Student: The binder covers a helix and nearby loops on its target, a bacterial two-component response regulator.

The target sequence is: MKKILIVEDDKDIAKALTIRLKSCNYQVDTAADVVQGVNHVVNNVPDLILLDISIPAGDGFLLAERVKCLPQVGNIPIIFMTANKKPELKKKAEEYGAAAFFEKPFDSNKLLARIAQLLQ

The starting minibinder, of 64 residues, is: NELVRLLYAQVEIFSPSDAEIFKKEIREQMKERGLTEEELRRIEEAIKEVEERYRKLAEEEENQ

Predicted structure:
Amino acid sequence: MKKILIVEDDKDIAKALTIRLKSCNYQVDTAADVVQGVNHVVNNVPDLILLDISIPAGDGFLLAERVKCLPQVGNIPIIFMTANKKPELKKKAEEYGAAAFFEKPFDSNKLLARIAQLLQ
Amino acid sequence: NELVRLLYAQVEIFSPSDAEIFKKEIREQMKERGLTEEELRRIEEAIKEVEERYRKLAEEEENQ
């Protein structure tokens, strides 16, 4: 059973995503910030990270940077999501090797299809 | 109200094409909880607001 880590500071958004992902038989963990996110990745390696780049106390790209530099977990696919539609954010996500980039609001079937493709 | 917050979170992250799915999820949660009359009213009001918003969007697309 594949595991997805959601990094999202809004607990209601994290719950909405968790309900949808669990309905598709994924295991789901959540982290509210970069520190918790890195801790989850190291202690319980996920198969995919779903990362909101609007998280507080630092940018969401900091988590991607930290994970890419870790020897055993640097290849975990990271899907970025954001409410901020500035085009430079998509370019920056591509520079960090984003597996996908979703601007809120998005079609959950497109998210689920990309997750399934990445976790084949 | 926790379910109202969940509904608005779903509206924030998921497109209108998901509307039937997340309304079903909310209604399932309502059945499994001991909610007050005010909480139930607030949730049903929020669902109606979302339905009206999406209905207006569909009408605007059809007319334009």
């Amino acid at each position: 059973m594949k595991k997805i880590l959601i990094v999202e500071d809004d607990k209601d958004i994290a719950k909405a995503l968790t309900i949808r992902l669990k309905s598709c038989n994924y295991q789901v963990d959540t982290a509210a910030d970069v520190v918790q996110g890195v801790n989850h990745v190291v202690n319980n390696v996920p198969d995919l990270i779903l990362l909101d780049i609007s998280i507080p106390a630092g940018d969401g790209f900091l988590l991607a940077e930290r994970v890419k530099c870790l020897p055993q977990v640097g290849n975990i696919p990271i899907i970025f999501m954001t409410a901020n539609k500035k085009p430079e954010l998509k370019k920056k996500a591509e520079e960090y090797g984003a597996a996908a980039f979703f601007e809120k609001p998005f079609d959950s079937n497109k998210l689920l299809a990309r997750i399934a493709q990445l976790l084949q | 109200n926790e379910l109202v917050r969940l509904l608005y979170a779903q509206v924030e992250i998921f497109s209108p094409s998901d509307a039937e799915i997340f309304k079903k999820e909310i209604r399932e949660q309502m059945k499994e909880r001991g909610l007050t009359e005010e909480e139930l009213r607030r949730i049903e009001e929020a669902i109606k607001e979302v339905e009206e918003r999406y209905r207006k969007l569909a009408e605007e697309e059809e007319n334009q």

How do they meet?

Tutor: Every structure and binding outcome here is inferred by computation rather than measured. The target offers nonpolar I13, A16, L17, I19 and F106, bordered by charged D10, D12, K15, R20 and D107. The binder's first helix lies along the target helix, its I13 and S15 form backbone hydrogen bonds with target F106, and its second helix reaches target R20 and S108.

Student: Does I21F disrupt the binder's association with the target?

Tutor: No, predicted association is about the same. On the second helix, isoleucine touches target R20, while phenylalanine also reaches I19 and S23. Binder E25 loses its salt bridge to target R20, however, which may offset the gain. The starting design remains the incumbent, our best so far.

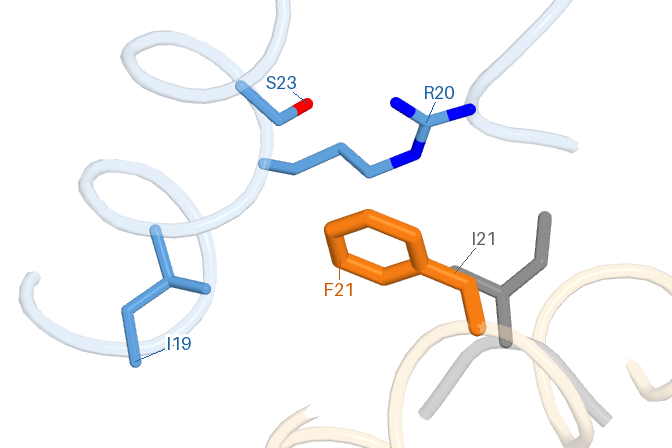
I21F is shown beside target I19, R20 and S23, with the old side chain gray, the new one orange and target residues blue. In every panel, a dashed line is a polar contact in that particular model; some don't hold up in repeat predictions, and the text doesn't count them.

Student: Where does L6M/F14M/S17T/D18H belong: stronger binder, weaker binder, or no change?

Tutor: A far weaker binder, by prediction. No reliable bound arrangement emerges. Originally, binder L6 rests on the target helix, F14 fits among target L17, R20, F106 and S108, and binder D18 bonds to target R20 and S108. Disturbing these together may be too much, but no single swap can be blamed.

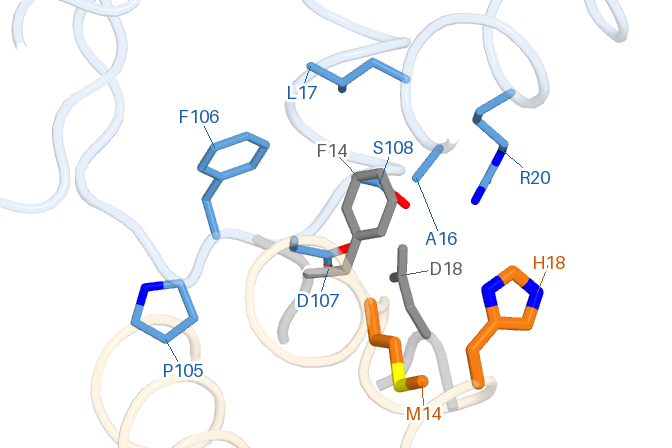
F14M and D18H are shown with target L17, R20, F106 and S108.

Student: What would you expect from Q10F/I13V?

Tutor: Expect stronger binding, probably. Both swaps sit on the first helix. Glutamine only grazes target A16, whereas phenylalanine covers A16 and I19, plausibly burying nonpolar surface. Valine keeps the backbone bond to target F106 and trades packing against K104 for F106. Although salt bridges to target R20 are lost, the pair carries forward as the incumbent.

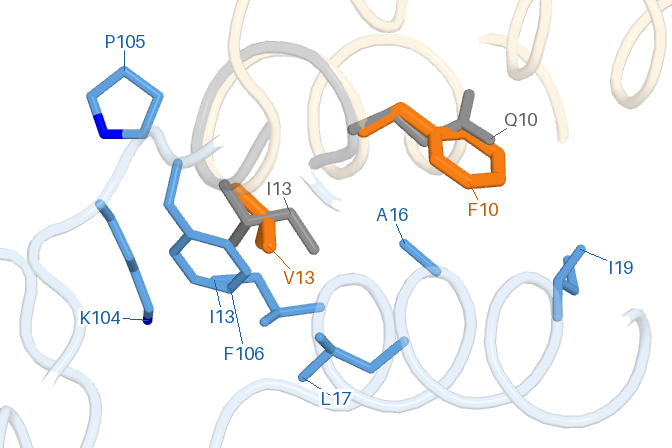
Q10F and I13V are shown with target I13, A16, I19 and F106.

Student: Would you expect S15G/E62A to help this binder engage the target?

Tutor: No, it is predicted to hinder engagement greatly. In the binder's loop, serine lies against target F106 and bonds to its backbone; glycine loses both interactions and merely brushes P105. Its flexibility may loosen the loop. Binder position 62, on the third helix, has no lasting target contact either way.

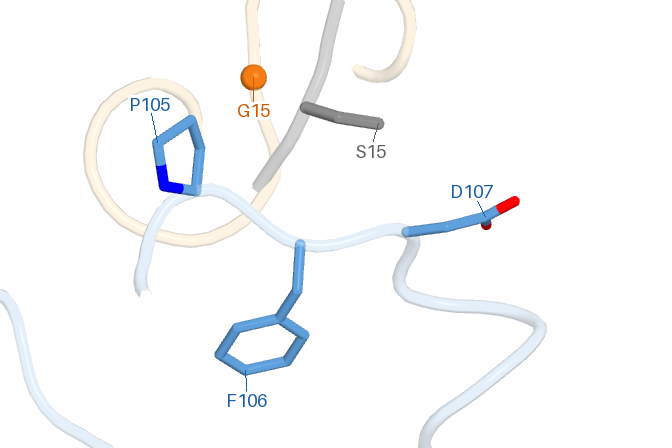
S15G is shown with target P105, F106 and D107.

Student: Does L7A/S15G disrupt association?

Tutor: Yes, modelled association is severely disrupted. Position 7 on the binder's first helix makes no consistent contact before or after, while glycine again lets go of target F106. Since both designs containing S15G suffer alike, it is the likely cause, though it never appears alone.

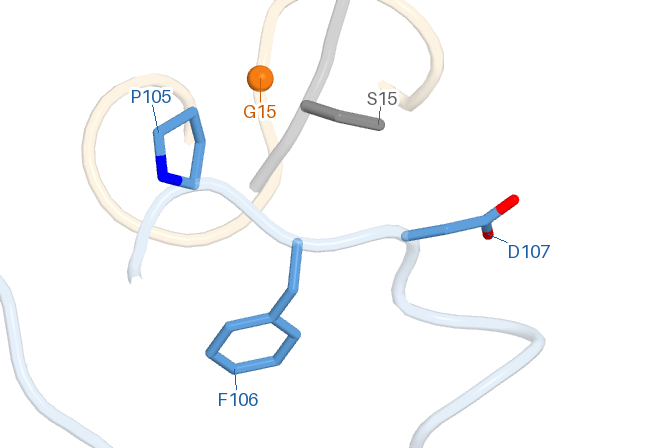
S15G is drawn beside target P105, F106 and D107.

Student: Sort E25I into a bin: stronger, weaker, or no change.

Tutor: No appreciable change is predicted, so the incumbent stays. This second-helix position leans on target I19 with either side chain. Isoleucine is more hydrophobic, but it finds no new partner.

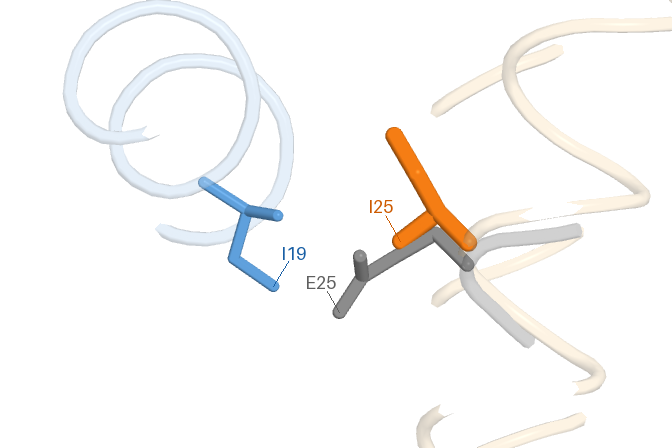
E25I is shown with target I19.

Student: What would you expect if I21F were applied to the present incumbent?

Tutor: Expect stronger binding this time. The ring again extends contact from target R20 to I19 and S23. The incumbent already lacks the salt bridge from binder E25 to target R20, so perhaps the wider packing now comes without that cost. Binder F10 also shares target I19 with the new ring. I21F joins Q10F/I13V in the incumbent.

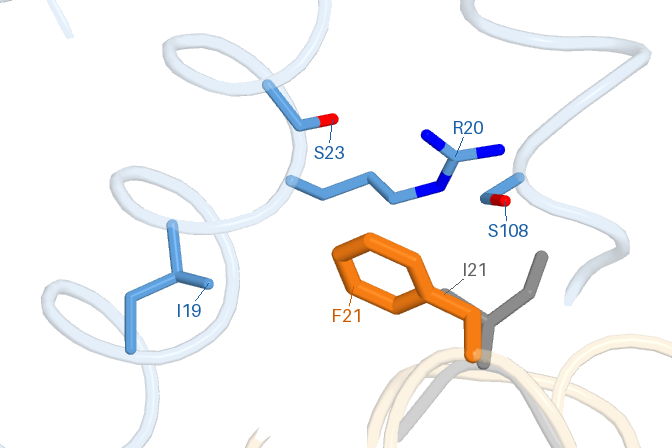
I21F is shown with target I19, R20, S23 and S108.

Student: Would Q29L help the binder engage?

Tutor: No, predicted engagement seems unaffected. Glutamine and leucine both just skim target I19 from the second helix, probably too distantly for a greasier side chain to matter. The swap is dropped.

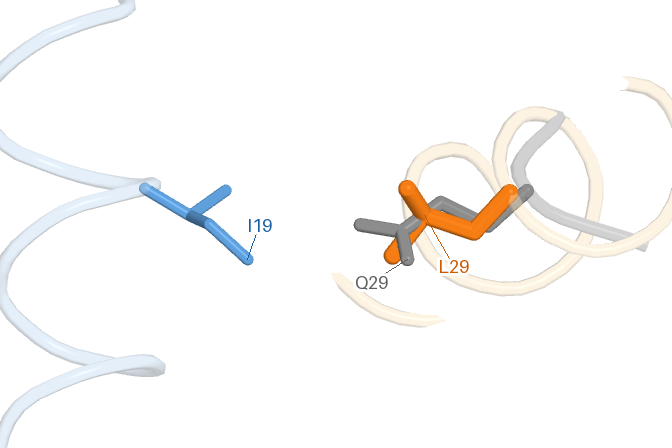
Q29L is shown with target I19.

Student: Does E12Q/F21I disrupt association?

Tutor: Yes, association is computed to weaken. Glutamine removes a negative charge from the first helix near target D10, but loosens contact with target I13. Isoleucine gives up target I19 and S23, keeping only R20. That undoes a favorable swap and is the likelier explanation.

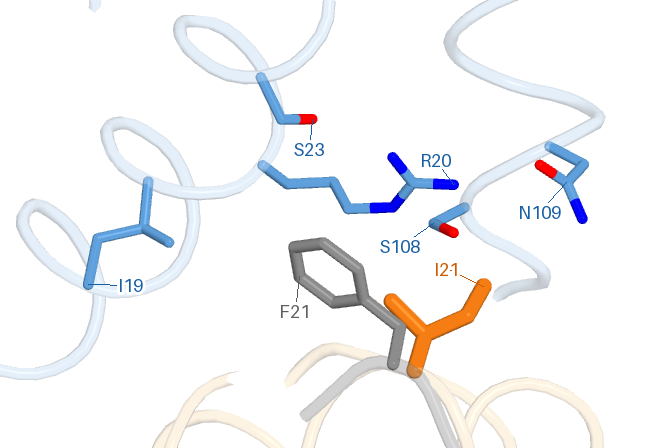
F21I is shown with target I19, R20 and S23.

Student: Which bin takes R5M/E12R: stronger, weaker, or no change?

Tutor: No change, as modelled. On the first helix, R12 replaces repulsion from target D10 with a salt bridge, while binder M5 loses the bridge that arginine makes to target D12. The effects may cancel, and the incumbent stands.

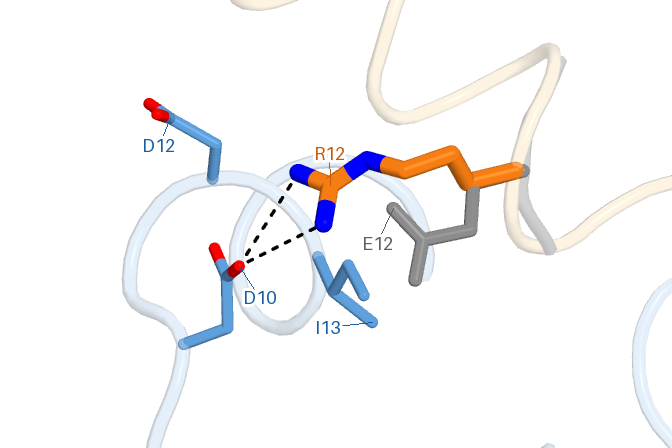
E12R is shown with target D10, D12 and I13.

Student: What should I expect from F10I/S17R?

Tutor: Expect weaker binding, likely. Isoleucine hardly reaches target A16 and loses I19, both of which the ring covers. On the second helix, arginine makes fuller contact with target D107 than serine does. I infer that the lost packing outweighs this, although neighboring contacts shift too.

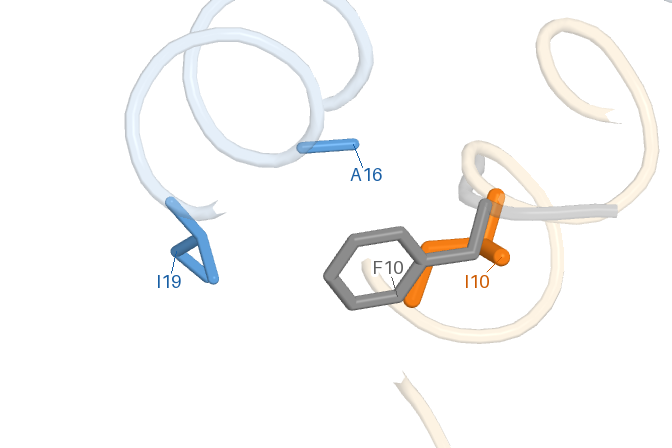
F10I is shown with target A16 and I19.

Student: Would you expect F21E to help engagement?

Tutor: No, the prediction is far weaker engagement. Glutamate might seem a natural partner for target R20, yet it scarcely meets that residue, and the ring's packing across I19, R20 and S23 disappears. This lone swap suggests that the site values a broad nonpolar face over an opposite charge.

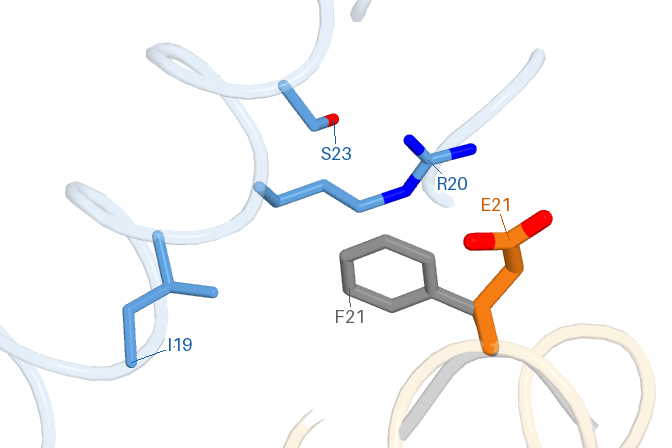
F21E is shown with target I19, R20 and S23.

Student: Does F10E/S15W disrupt association?

Tutor: Yes, predicted association is badly disrupted, with no trustworthy placement of the binder. Glutamate would put charge where the ring covers target A16 and I19, and tryptophan could crowd the loop where serine meets target F106. Either or both might be responsible.

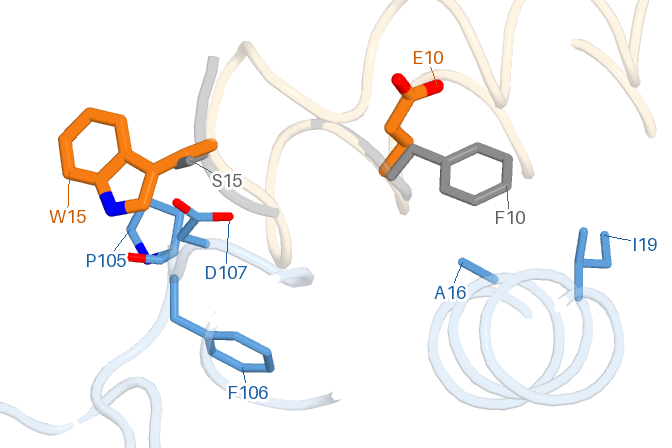
F10E and S15W are shown with target A16, I19 and F106.

Student: Sort R5K/F10V/S15A/D18A: stronger, weaker, or no change?

Tutor: A weaker binder is predicted. Lysine still touches target D12 but lacks the salt bridge, valine loses target I19 and nearly leaves A16, and binder A18 forfeits the hydrogen bonds to target S108. Binder A15, unlike glycine, preserves the backbone bond to target F106. The individual costs cannot be separated.

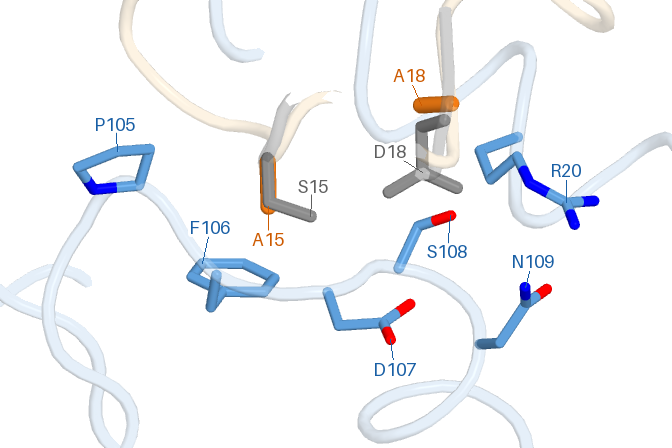
S15A and D18A are shown with target F106, D107 and S108.

Student: What would you expect with E12R/Y54H?

Tutor: Expect roughly unchanged binding. Arginine again bridges to target D10 and retains contact with I13, while binder position 54, on the third helix, stays out of the interface. The contacts do not explain why the better charge match brings no gain. The incumbent holds.

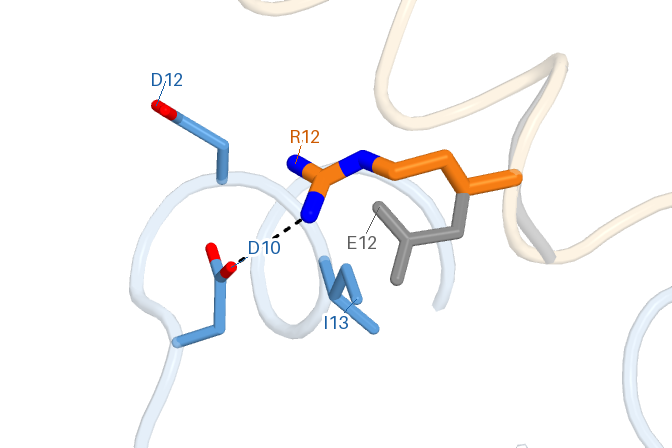
E12R is drawn beside target D10, D12 and I13.

Student: Would F21Y/E25D help the binder engage?

Tutor: No, it is expected to hinder engagement greatly. Tyrosine keeps target R20 but loses I19 and S23, and the shorter aspartate almost withdraws from I19. The added hydroxyl may suit this patch poorly, though both swaps reduce the second helix's cover of it.

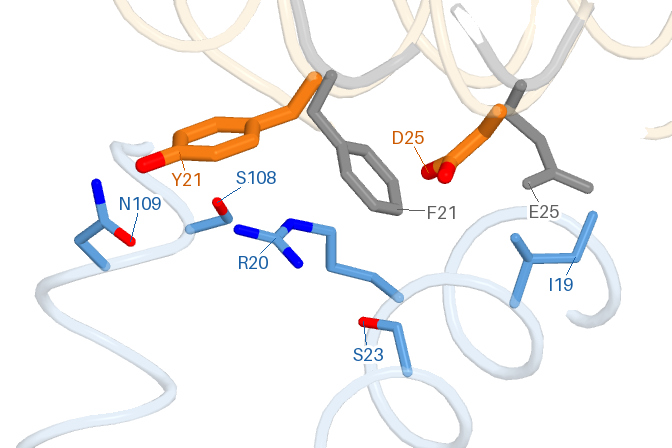
F21Y and E25D are shown with target I19, R20 and S23.

Student: Does E12R/F14L/G34D/E62A disrupt association?

Tutor: No, predicted association is promoted, and this design becomes the incumbent. Binder R12 pairs with target D10. In the loop, leucine keeps target F106 and S108 but releases L17 and R20, while binder D18 regains its salt bridge to target R20, perhaps because leucine leaves room. Binder positions 34 and 62 make no persistent contact. Earlier designs with E12R show no gain, so F14L may contribute, but nothing isolates it.

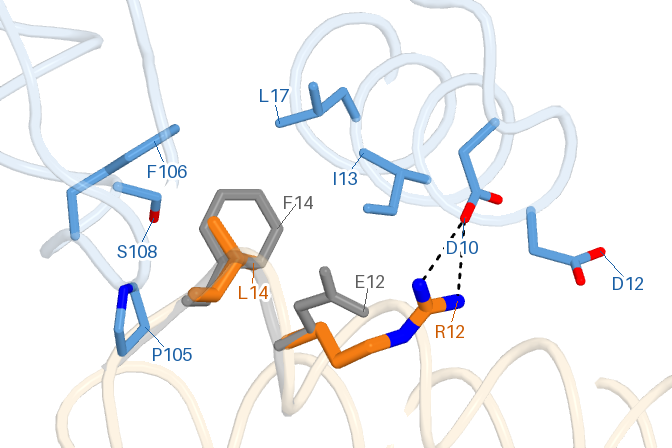
E12R and F14L are shown with target D10, L17, F106 and S108.

Student: Where does F10Y/V13P/L14P/D18N belong: stronger, weaker, or no change?

Tutor: Far weaker, by prediction, and no dependable complex emerges. Proline restricts the backbone and lacks an amide hydrogen, so consecutive prolines could distort the stretch that bonds to target F106. Asparagine removes the charge that pairs with target R20, and tyrosine adds a hydroxyl near A16 and I19. Their shares of the damage are unknown.

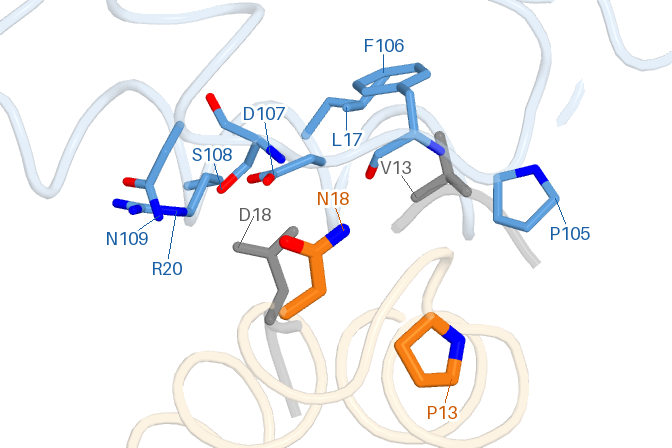
V13P and D18N, laid onto the earlier design's pose, are shown with target L17, R20, F106 and S108.

Student: Which design is best overall?

Tutor: The one carrying Q10F/E12R/I13V/F14L/I21F/G34D/E62A. It is predicted to bind far better than the start, with a confidently modelled interface.

Its sequence is: NELVRLLYAFVRVLSPSDAEFFKKEIREQMKERDLTEEELRRIEEAIKEVEERYRKLAEEEANQ

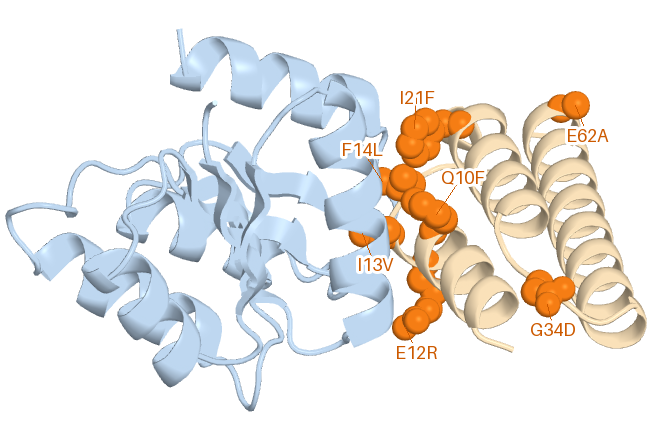
The whole final complex is shown with the target pale blue, the binder pale orange and side chains that differ from the start as orange spheres.

Student: What does this target want from a binder?

Tutor: The predictions favor broad nonpolar cover of the target helix: phenylalanine at binder position 10 over target A16 and I19, and another at binder position 21 over target I19, R20 and S23, supported by binder L6 and A9. They also favor an intact backbone pairing with target F106, held in the best design by binder V13 and a small S15, with nonpolar L14 between them.

Around that core, the favored design matches charges, pairing binder R5 with target D12, binder R12 with target D10, and binder D18 with target R20, while that aspartate also hydrogen bonds to target S108. A new salt bridge does not guarantee a predicted gain, though, and extra hydrophobicity at binder positions 25 or 29 changes little.

The clearest thing to avoid is glutamate at binder position 21. Designs with combined swaps also argue against tyrosine or isoleucine there, smaller or charged residues at 10, glycine or great bulk at 15, prolines at 13 and 14, and giving up the aspartate at 18.